Client: The target is a 5-bromo-4-chloroindolyl phosphate hydrolysis family protein from Bacillales.

Target sequence: DYRYVQSQLHHAHTKIRTILKSFINIRSIKDFRQVNDIYRISRSIHTSIKQRPAMFFKVESFFYSHLDNALNLVDSYTRLARMPRKSQDEKLKLEQTRITLDEIKRTLIAGLKRLNEEDYERLDVEIELNRLEQQRRHNN

Starting nanobody: QVQLQESGGGLVQAGGSLRLSCVASGRTSSLDIFVWFRQAPGKERKFVAAIRRGETDYAESVKGRFTISRDNAKNTVHLQMNSLKPEDTAVYYCHSIDLSEEEEYWGKGTQVTVSS

Predicted structure:
Amino acid sequence: DYRYVQSQLHHAHTKIRTILKSFINIRSIKDFRQVNDIYRISRSIHTSIKQRPAMFFKVESFFYSHLDNALNLVDSYTRLARMPRKSQDEKLKLEQTRITLDEIKRTLIAGLKRLNEEDYERLDVEIELNRLEQQRRHNN
Amino acid sequence: QVQLQESGGGLVQAGGSLRLSCVASGRTSSLDIFVWFRQAPGKERKFVAAIRRGETDYAESVKGRFTISRDNAKNTVHLQMNSLKPEDTAVYYCHSIDLSEEEEYWGKGTQVTVSS
């Protein structure tokens, strides 16, 4: 069990680094914001499970599918977005892909919220939420 | 290693102004983008403004009131905050990404409090 979660953390780490590499394909700051949000949320889920492996079962789908979906869509979107002289059909496809990226972002946020569920329910004290956010802030 | 240090926060009355600074130190040559985020108590950290290669973007809630700028010679990014409102009260964080090293950096934050 512990070894299994560590293996999943390793594979997820590699995928998250690959998302980071997609920033080289980004031409506009608006596209950067979209991809950066997905990257940061994925990092936060990863960090939370690294520190609390017992909570893996709350976000199994992140490791099994959601991160892969995010990685593939980010790669496809950024490559398509930087192509010159897009037809109207290509522009529509790009917009549909952007919408799907927002859906995946919301799915990732839901996962992060499941990890922080106890803290949200107490919501007069910021101990756990602040700790999670500080972890995200100290990941360098 | 890169370190980011914010300054310029404080207490100000509604309608007032503050200017935040974020100084980058260390191996800063590969830093590509700078972003300001803010976090109110009990809420998630939210995007405020970003600057990359002269291009800027802003959250809708701050457009027209906040201006981000960068002084590359001093490795410093500024956030000029005008017409401040109580809802702007938050800890403001500086964020940057080094694509060469595949690392992200965060400052420790500076508190901005806007009293009505």

Consultant: All the structures and binding outcomes we discuss are computed predictions, not measurements.

Client: Numbering each chain sequentially, what does Y105D in the binder's CDR3 do?

Consultant: Predicted binding is weaker. An aromatic ring gives way to a small acid, but neither version is placed reliably on the target, so contacts cannot explain the loss.

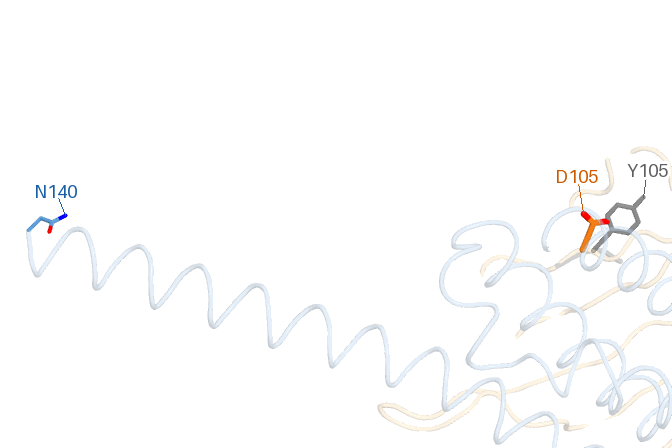
Y105D near target Asn140, with the old side chain gray, the new one orange and the target blue. Here and below, any dashes link polar atoms that lie close in one sampled model; the text goes by what most predictions agree on, which may be fewer bonds.

Client: And Y105T at the same position?

Consultant: Predicted binding is essentially unchanged. With this small polar side chain there is still no dependable pose to interpret, and the starting design remains the parent sequence.

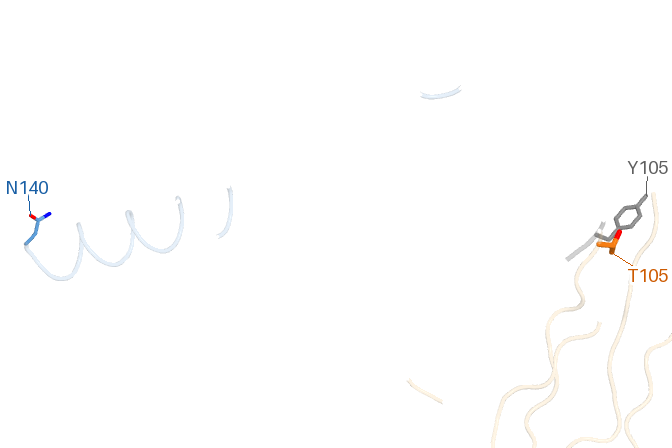
Y105T with target Asn140.

Client: What about I33T+V35A in CDR1?

Consultant: The modelled interface improves, and this becomes the parent sequence. The binder now has a credible pose, with its Thr33 against target Phe32, while its Ala35 makes no lasting contact. Threonine may suit the ring by being compact while retaining a methyl group, but the two edits cannot be credited separately.

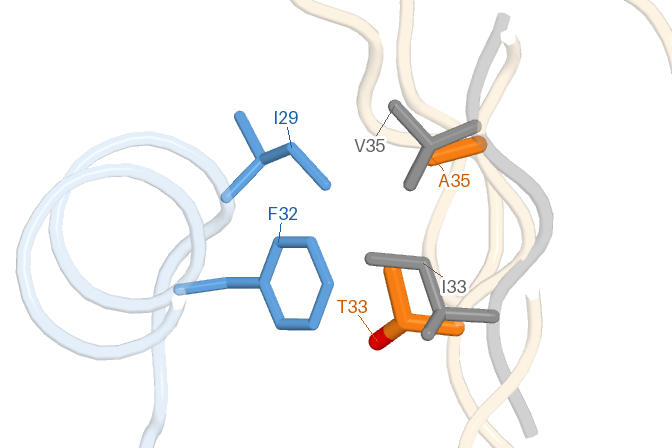
I33T+V35A with target Ile29 and Phe32.

Client: How does D57M+E104F fare?

Consultant: Predicted binding is reduced, so neither edit is kept. In the parent sequence, CDR2 Asp57 rests on target Ile29 and forms a salt bridge with Arg33, while CDR3 Glu104 lies against target Tyr39 and pairs with Arg43. Methionine and phenylalanine cannot balance those arginines, which may be why the pose becomes uncertain.

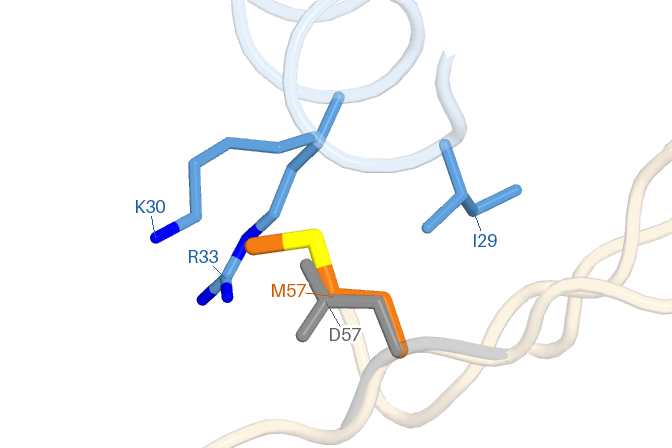
D57M laid onto the earlier design's pose, with target Ile29, Lys30 and Arg33.

Client: What comes of S100R+E101Y in CDR3?

Consultant: This step gives stronger predicted binding, and both edits carry forward. Local contacts do not explain it: binder position 100 has no steady partner before or after, and 101 only grazes target Arg17. Elsewhere, binder Arg52 gains a hydrogen bond to the target's Phe23 backbone and packing against Ile29 and Phe32, while binder Glu103 loses its salt bridge to target Arg17. The benefit may be indirect.

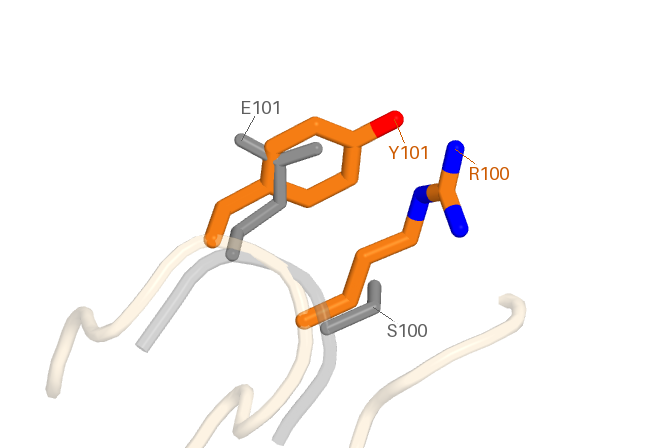
S100R+E101Y, with no target residue close enough to draw.

Client: What happens with E55N+D57N in CDR2?

Consultant: The modelled interface deteriorates sharply, and the parent sequence stays. Binder Glu55 normally touches target Ile29 and hydrogen-bonds to its backbone, while binder Asp57 now bridges to target Lys30 and Arg33. With two neutral amides there is no reliable pose, suggesting that this basic patch favors negative charge.

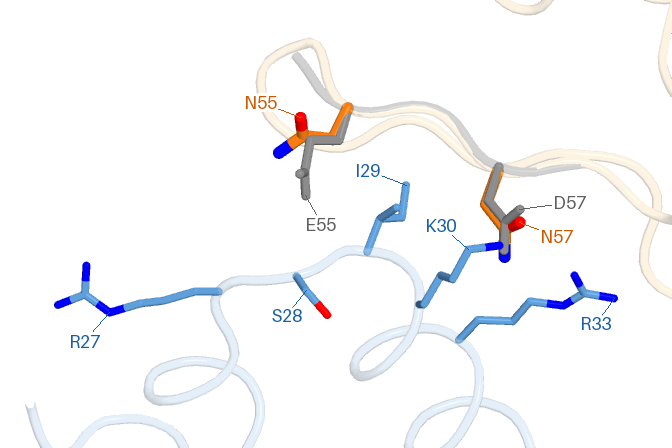
E55N+D57N laid onto the earlier design's pose, with target Ser28, Ile29, Lys30 and Arg33.

Client: And A59P+E102D, spanning CDR2 and CDR3?

Consultant: Predicted binding is weaker, so both are dropped. In the parent sequence, Ala59 only brushes target Arg33. Binder Glu102 pairs with target Arg17 and Lys21, lies along Lys21 and makes a backbone hydrogen bond to Arg17. The variant's placement is uncertain. Aspartate may offer too little packing surface, or proline may strain the binder's backbone.

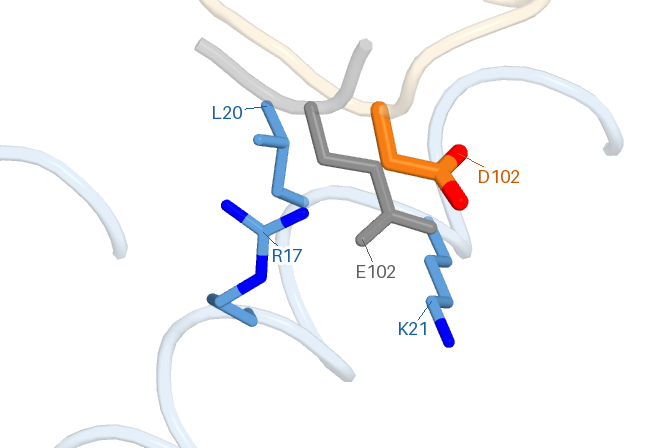
E102D with target Arg17, Leu20 and Lys21.

Client: What does A50I+I97V+L99S do?

Consultant: It reduces predicted binding and is not kept. In CDR2, Ile50 reaches target Ile29 and Phe32, where alanine only skims Ile29. In CDR3, however, Ile97's packing against target Leu20, Phe23 and Phe32 dwindles with valine to light contact with the first two. Binder Ser99 also loses leucine's contacts with target Phe23 and Ile24. Uncovering this hydrophobic patch probably outweighs any gain.

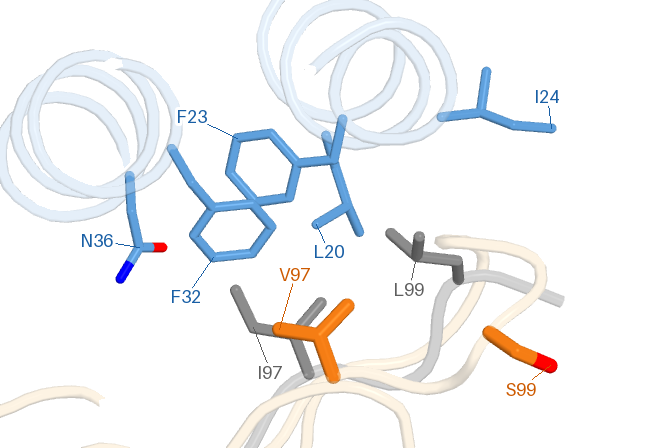
I97V+L99S with target Leu20, Phe23, Ile24 and Phe32.

Client: How about T33P+D57V?

Consultant: Predicted binding is much weaker, and the parent sequence stands. No trustworthy pose remains. Valine cannot reproduce binder Asp57's salt bridges to target Lys30 and Arg33, and proline may distort CDR1 where Thr33 meets target Phe32. Either could be responsible.

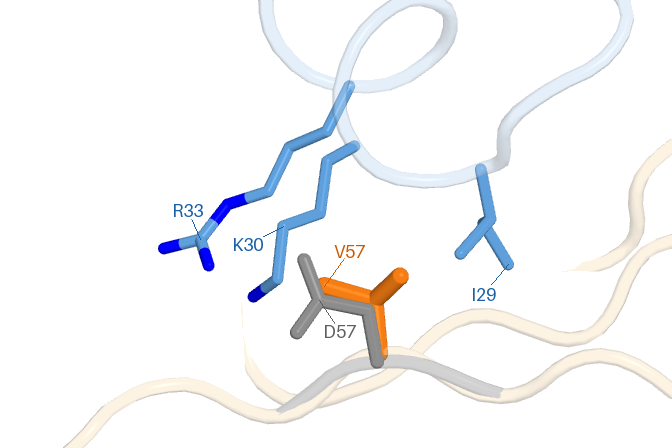
D57V laid onto the earlier design's pose, with target Ile29, Lys30 and Arg33.

Client: What is the outcome of R52M+I97E+E104Y?

Consultant: The modelled interface deteriorates severely, so all three are discarded. The pose is unresolved, but each edit has a plausible cost. Methionine cannot make binder Arg52's hydrogen bonds to the target backbone at Phe23 and Ile26. Binder Glu97 would bring charge to the hydrophobic patch, and binder Tyr104 gives up the salt bridge to target Arg43.

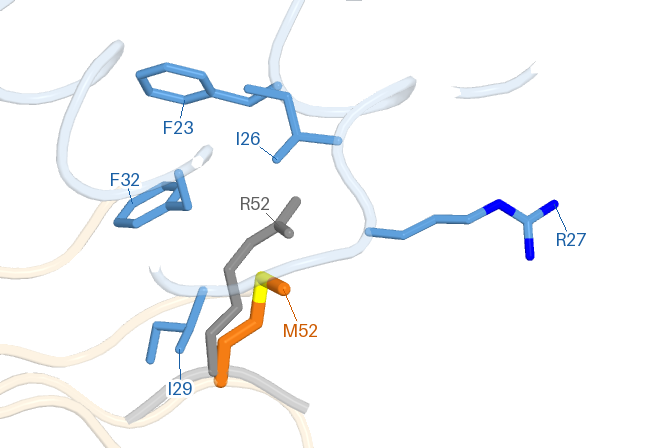
R52M laid onto the earlier design's pose, with target Phe23, Ile26, Ile29 and Phe32.

Client: And Y101T+E104A in CDR3?

Consultant: Predicted binding is reduced, leaving the parent sequence in place. The variant has no dependable pose. Binder Tyr101 hardly meets target Arg17, so the likelier cost is losing binder Glu104's contacts with target Tyr39 and Arg43, though this step does not isolate it.

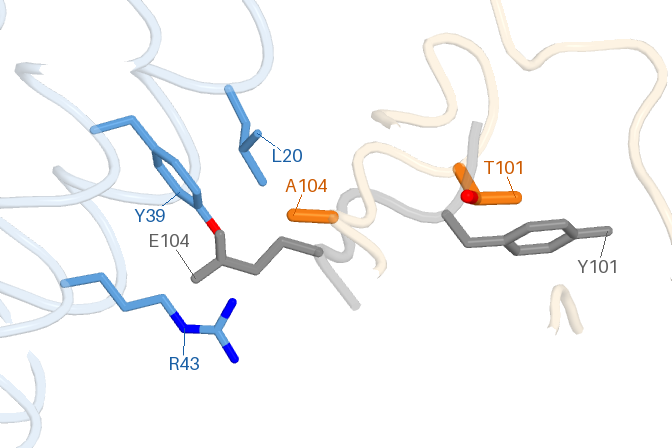
Y101T+E104A with target Leu20, Tyr39 and Arg43.

Client: What about R52N+T56S in CDR2?

Consultant: Predicted binding is greatly reduced, and neither edit survives. Binder Thr56 only grazes target Ile29, whereas binder Arg52 hydrogen-bonds to the target backbone and lies against Ile29 and Phe32. Asparagine can donate hydrogen bonds too, but probably lacks the reach. The variant's pose is too uncertain to confirm that.

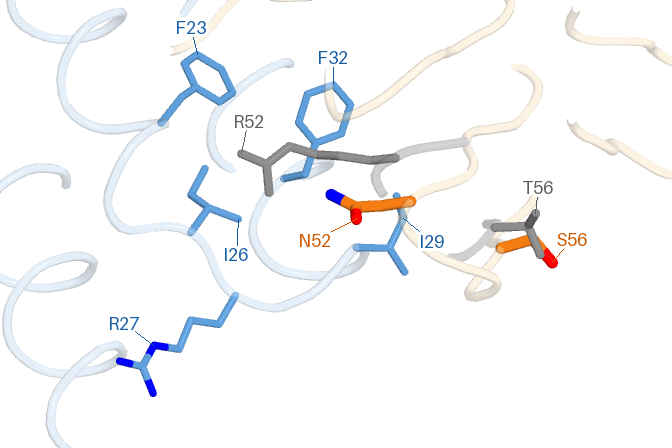
R52N+T56S with target Phe23, Ile26, Ile29 and Phe32.

Client: How does L99P in CDR3 fare?

Consultant: The modelled interface improves greatly, giving a new parent sequence. Binder Pro99 keeps leucine's contacts with target Phe23 and Ile24 and adds Lys21. Its ring may steady the loop while still supplying a nonpolar surface.

Binder Arg52 also shifts, losing its hydrogen bond to target Phe23 and its packing against Ile29 and Phe32. It now lies against target Arg27 and bonds to that residue's backbone, despite their like charges.

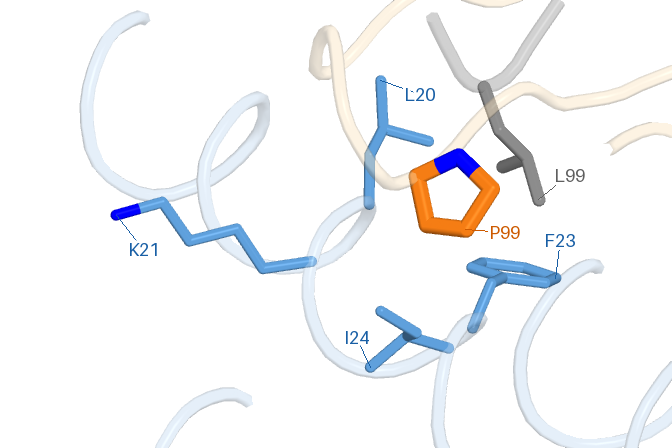
L99P with target Leu20, Lys21, Phe23 and Ile24.

Client: What follows from R52S+P99I?

Consultant: Predicted binding is far weaker, so the parent sequence is retained. Binder Ser52 merely brushes target Ile29, without arginine's backbone hydrogen bonds to Ile26 and Arg27. Binder Ile99 still covers target Phe23 and Ile24 but not Lys21, and binder Glu102 stops packing against target Arg17. Lost hydrogen bonds and a looser CDR3 may both contribute.

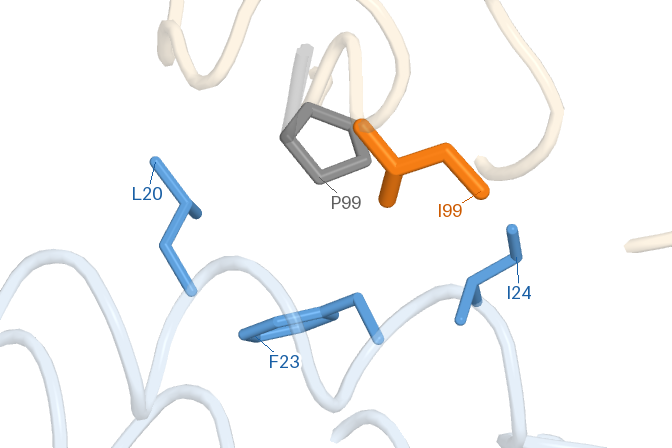
P99I with target Leu20, Phe23 and Ile24, the old binder laid onto the new pose.

Client: And A35V+E102L+E104D?

Consultant: Predicted binding is improved, and all three are kept. In CDR1, the restored Val35 rests against target Phe32, which alanine scarcely reaches. Binder Leu102 gives up the salt bridge to target Lys21 and packing against Arg17, but keeps the backbone hydrogen bond to Arg17 and lies against Leu20 and Lys21.

Binder Asp104 retains the hydrogen bond and packing with target Tyr39 and the salt bridge to Arg43, losing one to Arg40. Better nonpolar packing may outweigh the lost charge pairs, though no single edit can claim the gain.

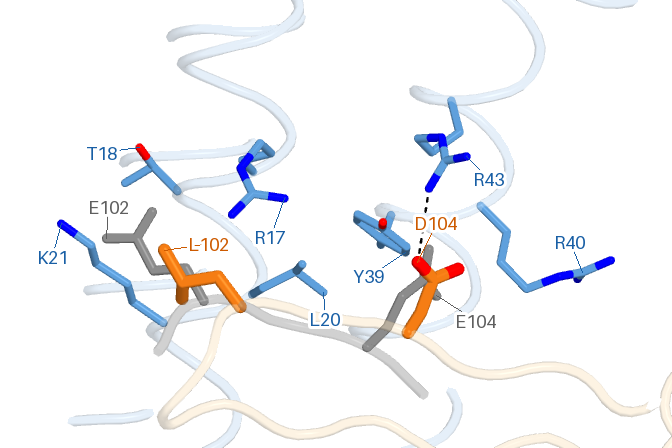
E102L+E104D with target Arg17, Leu20, Lys21, Tyr39, Arg40 and Arg43.

Client: Which design is best overall?

Consultant: That one, with far stronger predicted binding than the start and a confidently modelled interface. Its net edits are I33T+L99P+S100R+E101Y+E102L+E104D.

Final sequence: QVQLQESGGGLVQAGGSLRLSCVASGRTSSLDTFVWFRQAPGKERKFVAAIRRGETDYAESVKGRFTISRDNAKNTVHLQMNSLKPEDTAVYYCHSIDPRYLEDYWGKGTQVTVSS

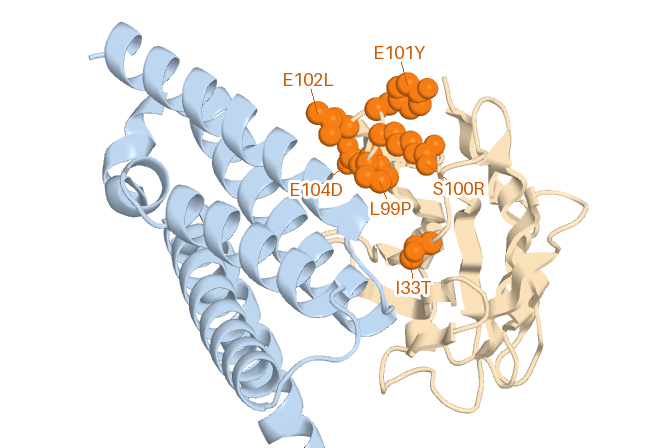
The final complex, with the target pale blue, the binder pale orange and side chains that differ from the start as orange spheres.

Client: So what does this target want from a binder?

Consultant: The predictions favor nonpolar cover for target Leu20, Phe23, Ile24 and Phe32, supplied by binder Ile97, Pro99, Leu102 and Val35, with compact Thr33 alongside. Proline at 99 is the only gain traced to a single edit.

Around that patch, they favor a long hydrogen-bond donor, binder Arg52, for the target backbone at Ile26 and Arg27. They also favor binder acids: Glu55 at the backbone of target Ile29, Asp57 facing target Lys30 and Arg33, and aspartate or glutamate at 104 facing target Tyr39 and Arg43. Binder Phe37, Phe47 and His95 meet target Arg40, Arg33 and Asn36 respectively, but no edit tests them.

Although the evidence comes from combined edits, the predictions argue against replacing binder Arg52, neutralizing those acids, or presenting small polar or charged side chains to the hydrophobic patch at binder positions 97 and 99.